# Tuning a nanobody against a Bacillales 3'-5' exonuclease

The target is a 3'-5' exonuclease from Bacillales, possibly a single domain of it.

Target sequence: MKIFNGKVVCPRCDGNGLVYKSKITNLDLIIYICDECEACWKDEKIRLENFQDLTTFLESKGLTYKDAQIHDLGYEWKS

Starting nanobody: QLQLVESGGGLVQPGGSLRLSCEASGFTVDDYTMYWYRQAPGKQRELVAFINRLGRTRYADSVKGRFTISRDNAKNTVYLQMNSLRPEDTAIYYCVTKDYRGLDVDSYWGKGTPVTVSS

The predicted pose of the binder on its target:
């Protein structure tokens, strides 16, 4: 897991994406999302082999992107 | 058919401003991360800015505080406001989107709009 200036670098997109912590309030679920490619993880182990696509993940919970209440918790969650 | 058409480039003096536009068709600009890249003569293309579906923006260090990416969903258009332009901002500017949903990442590029910053 790469760290750059206190922020977690997404392992999927060309090194430009940063992973921010969010809460999907209508699922009461913490999720980690790349701000570029929207790869997401359900825990702090941000690895290429463990990602899901955010849209696909939400659909698996019966939600569209518009229905999800995604609350931004910031980039500096790994300290 | 997915298309990206850039406009607004031209010749401008140092310290000047330009606003680039990117009109999208075949998809909506609020469903994908939208990017501006640039390529100067003899250099590799570089990321300038992006705006994601949530409206989060990020900028290359070389343009922070001078450039602003934005979008207008009603016009299906993405903008790059470029202020305090410098000669080193001279490049062809490309509007880009990427489709990460497949096995491979598919990138979609506009034809580019040239920007020249010169006295």
């Amino acid at each position: 897991m790469k760290i750059f200036n206190g922020k977690v670098v997404c392992p999927r997109c060309d090194g430009n994406g940063l992973v921010y912590k969010s809460k999907i309030t209508n699922l009461d679920l913490i999720i980690y999302i790349c701000d570029e490619c929207e790869a997401c993880w359900k825990d702090e182990k941000i690895r290429l082999e463990n990602f899901q696509d955010l849209t696909t993940f939400l659909e698996s919970k019966g939600l569209t992107y518009k229905d999800a209440q995604i609350h931004d918790l910031g980039y500096e969650w790994k300290s | 058919q997915l298309q990206l058409v850039e406009s607004g480039g031209g010749l401008v003096q140092p310290g000047g401003s330009l606003r680039l536009s990117c009109e999208a068709s075949g998809f909506t600009v609020d469903d994908y991360t939208m990017y501006w890249y640039r390529q100067a003569p003899g250099k590799q293309r570089e990321l300038v800015a992006f705006i994601n579906r949530l409206g989060r923006t990020r900028y290359a260090d070389s343009v922070k505080g001078r450039f602003t990416i934005s979008r207008d969903n009603a016009k299906n258009t993405v903008y790059l406001q470029m202020n305090s332009l410098r000669p080193e901002d001279t490049a062809i500017y490309y509007c880009v989107t990427k489709d990460y949903r497949g096995l491979d990442v598919d990138s979609y590029w506009g034809k580019g709009t040239p920007v020249t910053v010169s006295s």

The site is mostly loops and strands, with an acidic stretch at target D35, E36 and E38. Numbering is sequential along each chain, with no antibody scheme, and residues belong to the binder unless marked as the target's. All structures and outcomes here come from computation rather than measurement.

1. The first candidate combines Y35->D, R56->H and R58->D. Y35 hydrogen-bonds to target E36, while R56 and R58 form salt bridges with target D72 and D35. The result is a far looser predicted binder than the starting design, which remains the running best. No reliable pose emerges; the new carboxylates may repel the acidic site.

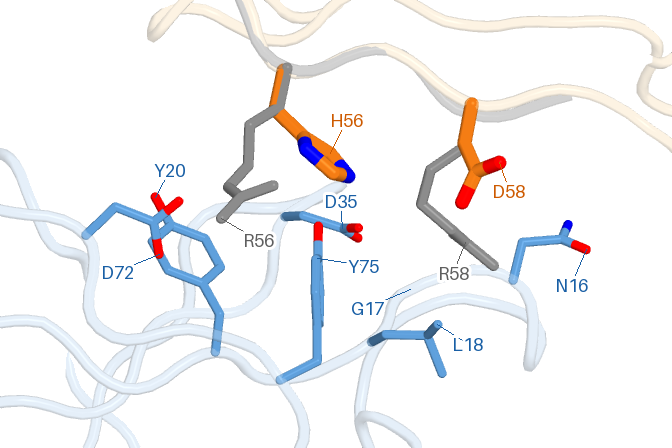
R58->D and R56->H on the earlier pose near target D35 and D72, with old side chains gray, new ones orange and target residues blue. Here and below, any dashes link polar atoms that lie close in one sampled model; the text counts only contacts that most of the models share.

2. R56->L and R58->L replace the same salt-bridging arginines, and R101->F replaces one grazing target D53 and T55. Together they sharply reduce predicted binding. The nanobody's placement becomes uncertain, plausibly because leucine cannot pair with either target aspartate.

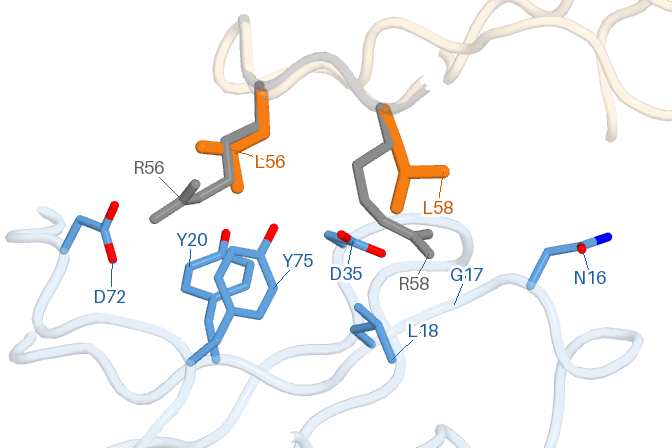
R58->L and R56->L on the earlier pose near target D35 and D72.

3. Next come D31->S, T33->I and M34->Q. Of the old residues, only T33 makes steady contact, hydrogen-bonding to the backbone of target E36. This candidate gains predicted affinity and becomes the running best. I33 only brushes the target and K98 loses its salt bridge, but N52 now bonds to target E38 and R53 pairs with target D53. These indirect changes may explain the gain, though no single swap can be credited.

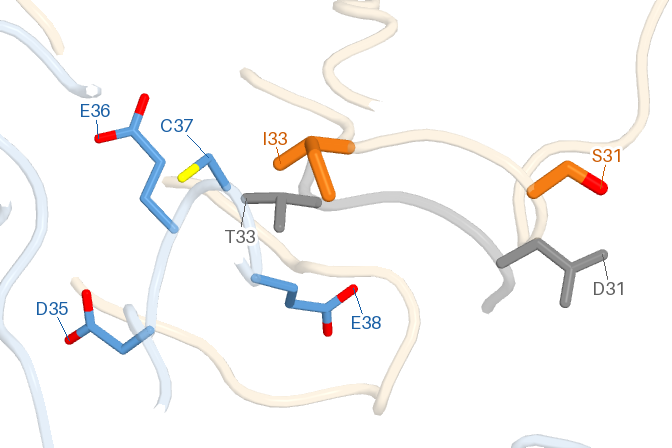
T33->I and D31->S with target D35 through E38.

4. R58->K accompanies R101->Y. R58 contacts target N16, L18 and D35, and R101 rests against target D53. The predicted verdict is stabilizing, so both swaps carry forward. K58 keeps the salt bridge to target D35, Y101 makes only glancing contact, and I33 and L103 settle against target C37 and L48. Lysine apparently supplies the charge needed at 58.

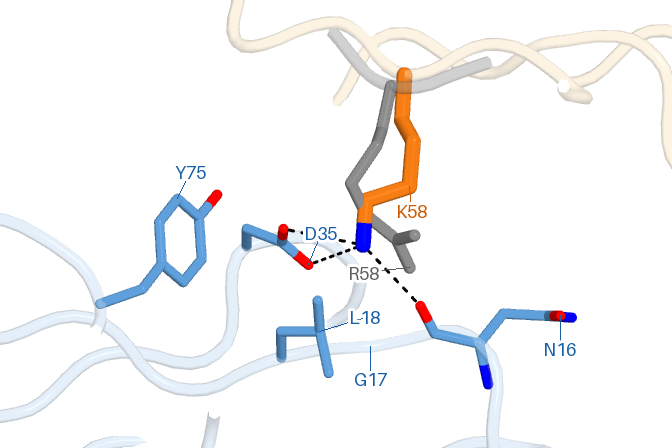
R58->K with target N16, L18 and D35.

5. Under evaluation are R53->H and L54->R. R53 bonds to target E38, T55 and Y65, while binder L54 nestles among target E38, L54, Y65 and I70. The result is a looser predicted binder than the running best. R54 keeps that packing and pairs with target E38, but H53 hardly reaches the target, so its lost bonds are a likely cost.

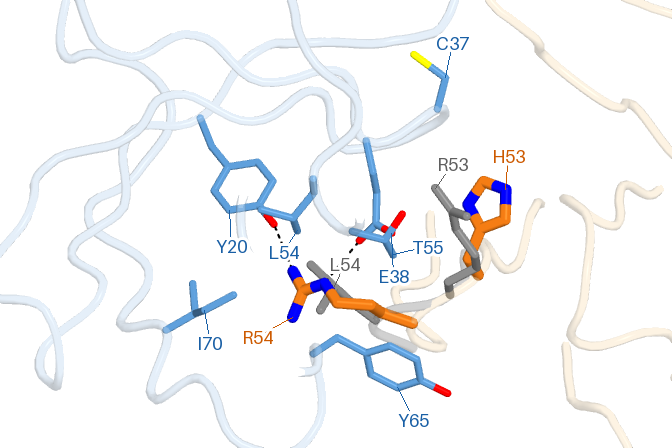
L54->R and R53->H with target E38, T55 and Y65.

6. Y35->W, L54->R and R56->S alter residues touching target E36, Y65 and D72, respectively. Their effect is to reduce predicted binding greatly. The pose shifts: R54 takes over the salt bridge to target D72, S56 has no steady partner, and W35 lacks tyrosine's hydrogen bond. Residues 52 to 54 all lose bonds to target E38, which probably contributes.

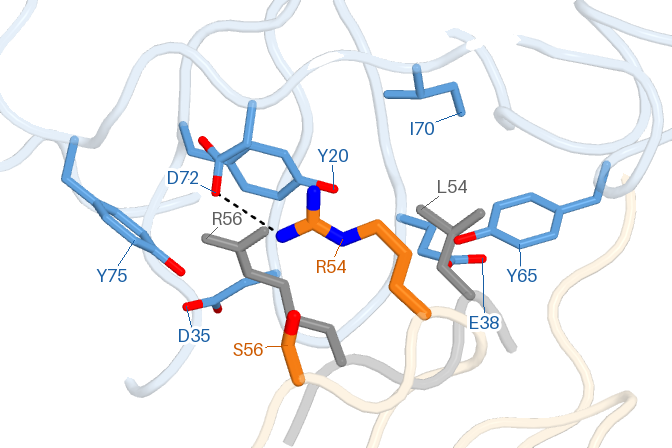
L54->R and R56->S with target Y20, E38 and D72.

7. L54->K replaces the leucine in the patch around target I70, and Y100->W enlarges the ring lying on target R12, C13 and C37. The outcome is a large loss in predicted affinity. W100 keeps the same partners, while K54 bonds to the backbones of target Y65 and A68 and leaves target L54 and I70. Polar bonds seem a poor trade for hydrophobic packing here.

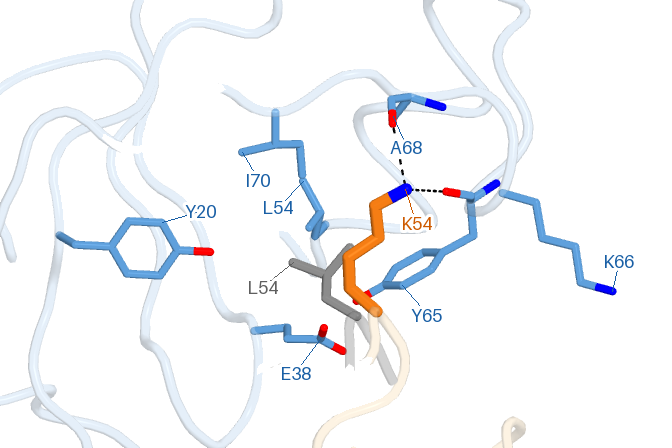
L54->K with target Y65, A68 and I70.

8. I33->N changes the residue against target C37, and L54->Y puts a ring in place of the leucine touching target L54 and I70. The computed verdict is strongly destabilizing. N33 bonds to the backbone of target E36, Y54 moves to target T55, and N52 and R53 each lose a hydrogen bond. Tyrosine may be too bulky for leucine's niche.

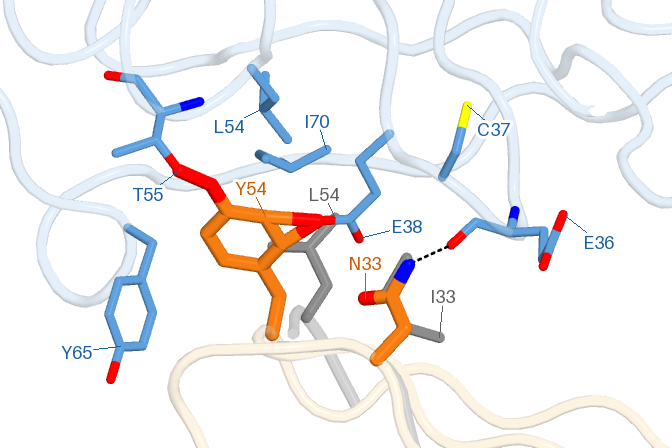
L54->Y and I33->N with target E36, T55 and Y65.

9. Y35->N, R53->D and R56->L replace the partners of target E36, E38 and D72, respectively. This candidate is predicted to bind far more loosely than the running best. Without a trustworthy pose its contacts are unknown, but removing two positive charges and adding a negative one probably suits this acidic surface poorly.

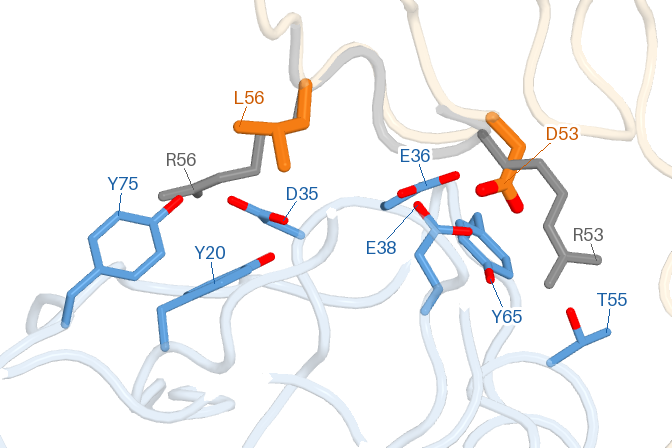
R56->L and R53->D on the earlier pose near target Y20 and E38.

10. Y101->R restores the original residue, alongside D104->T. Y101 skims target R12 and D53, and D104 has no steady contact. The pair improves predicted binding and joins the running best. R101 also only skims the target and T104 makes no steady contact, so the contacts do not explain the gain. A more positive overall charge may help.

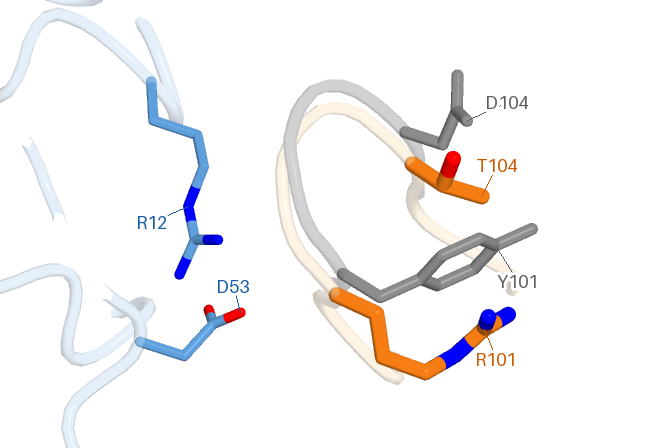
Y101->R and D104->T with target R12 and D53.

11. F50->K replaces a ring covering target D35 and E36, and R101->E reverses a charge near target R12 and D53. Predicted affinity falls steeply. K50 pairs with target E36, but E101 has no steady partner, N52 loses its bond to target D35, and binder L54 releases target E38. The new salt bridge apparently cannot offset the disruption.

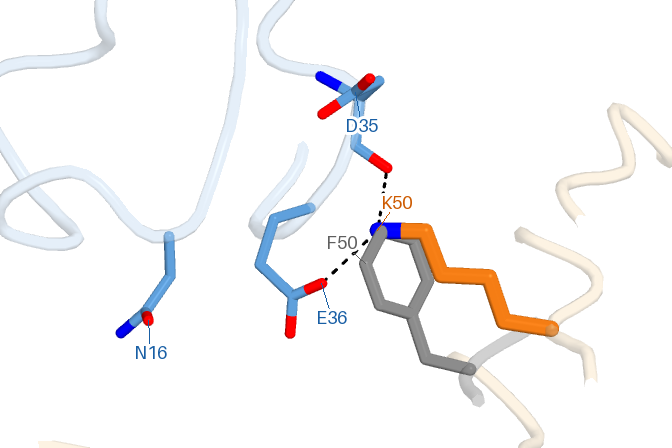
F50->K with target D35 and E36.

12. N52->R comes with G102->Y. N52 bonds to target D35 and E38, and the G102 backbone to target R12 and D53. The modelled verdict is heavily destabilizing. R52 adds contacts with target Y20 and a salt bridge to target E38, while Y102 loses the bond to target D53. Glycine's flexibility may matter, though the contacts hardly explain so large a drop.

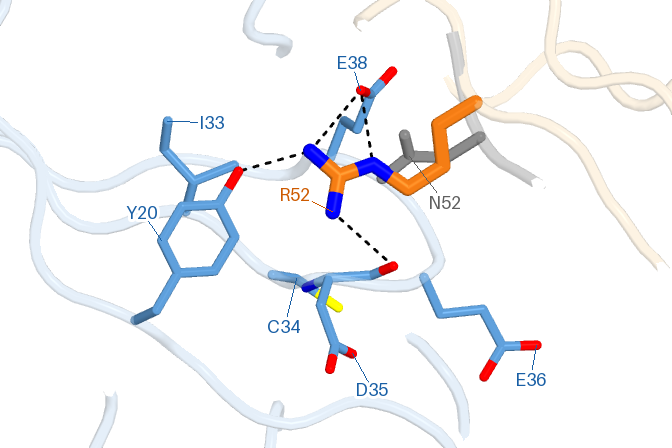
N52->R with target Y20, D35 and E38.

13. The swaps are L54->F, R56->Y and R101->G. The leucine lies against target Y65 and I70, R56 pairs with target D72, and R101 grazes target R12 and D53. The result is a much looser predicted binder, with no dependable pose. Crowding at 54 and lost charge at 56 are both plausible causes.

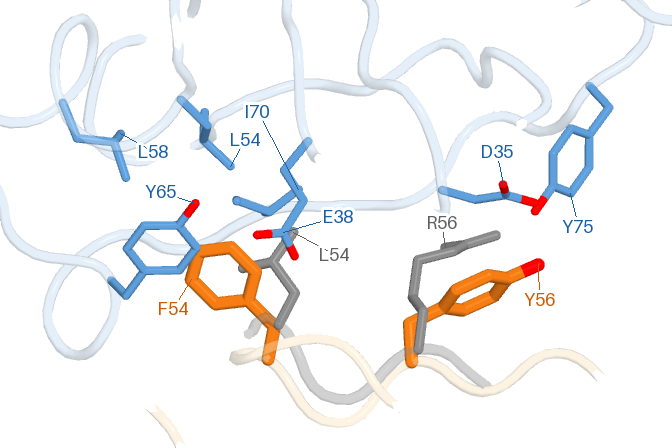
L54->F and R56->Y on the earlier pose near target Y65, I70 and Y75.

14. Y35->W changes a partner of target E36, while R101->S and G102->S change the loop touching target R12 and D53. They cut predicted binding substantially. W35 keeps the hydrogen bond, but neither serine holds the target, and Y100 and L103 lose some packing. The loop therefore looks the likelier cause.

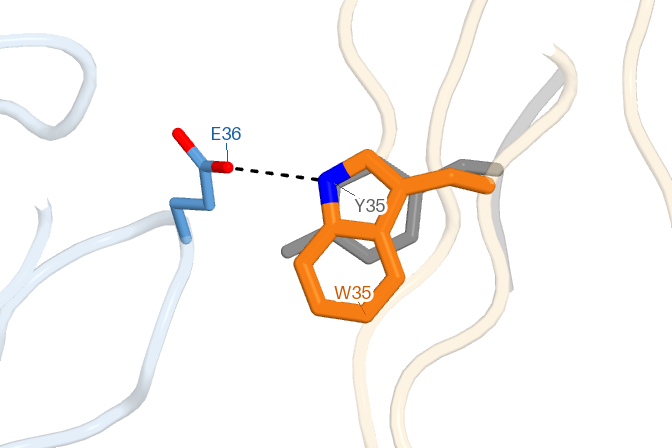
Y35->W with target E36.

15. F50->L and L54->A shrink the side chains lying against target D35 and I70, respectively. The candidate shows a large loss in computed affinity. L50 touches only target E36, and A54 keeps its backbone bond but packs only against target Y65. Smaller residues probably leave the interface underfilled.

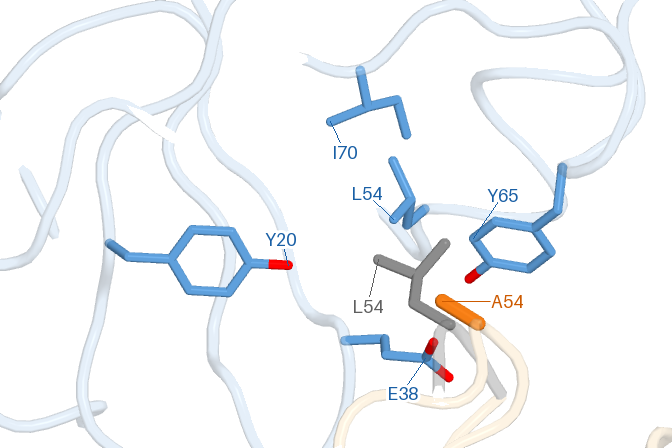
L54->A with target E38, L54, Y65 and I70.

16. R53->H is paired with G102->R. R53 contacts target E38, T55 and Y65, and G102 bonds to target R12 and D53. The predicted verdict is strongly destabilizing. H53 holds target E38 and Y65 but loses target T55, while R102 loses both backbone bonds. Either swap could be responsible.

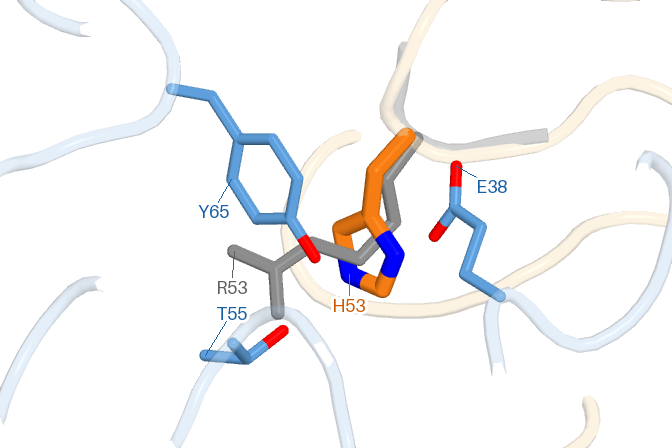
R53->H with target E38, T55 and Y65.

17. K58->I replaces the lysine bonded to target N16 and D35, and Y100->N replaces the ring on target R12, C13 and C37. This candidate is expected to bind far more loosely than the running best. It cannot be placed reliably, perhaps because it gives up both a salt bridge and a broad packing surface.

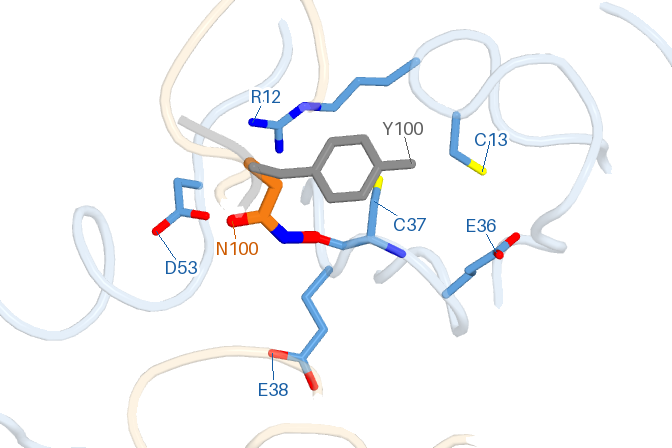
Y100->N on the earlier pose near target R12, C13 and C37.

The best design overall is candidate 10, which differs from the start by D31->S, T33->I, M34->Q, R58->K and D104->T. Its interface is confidently modelled, and its predicted binding is far better than the starting nanobody's.

Final sequence: QLQLVESGGGLVQPGGSLRLSCEASGFTVDSYIQYWYRQAPGKQRELVAFINRLGRTKYADSVKGRFTISRDNAKNTVYLQMNSLRPEDTAIYYCVTKDYRGLTVDSYWGKGTPVTVSS

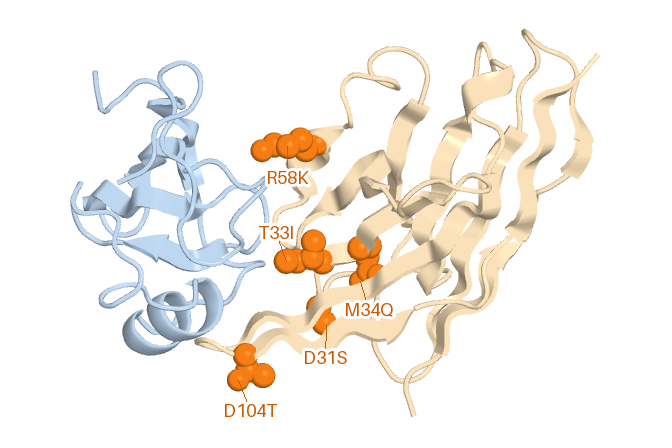
The final complex, with the target pale blue, the binder pale orange and side chains that differ from the start as orange spheres.

The predictions favor a binder whose CDR2 meets the target's acids with positive and polar groups: R56 at target D72, lysine or arginine at 58 for target D35, and N52 and R53 around target E38. They favor a medium-sized hydrophobic residue, leucine, at 54, and the aromatic Y35 and F50 over target E36, with I33 beside target C37. In CDR3 they favor Y100 and L103 for packing, and glycine at 102 for backbone bonds to target R12 and D53.

Because swaps always come in groups, each preference is an inference. On that basis, the predictions argue against acidic residues facing the site, loss of positive charge at 53, 56 or 58, a smaller, aromatic or charged residue at 54, and a side chain at 102.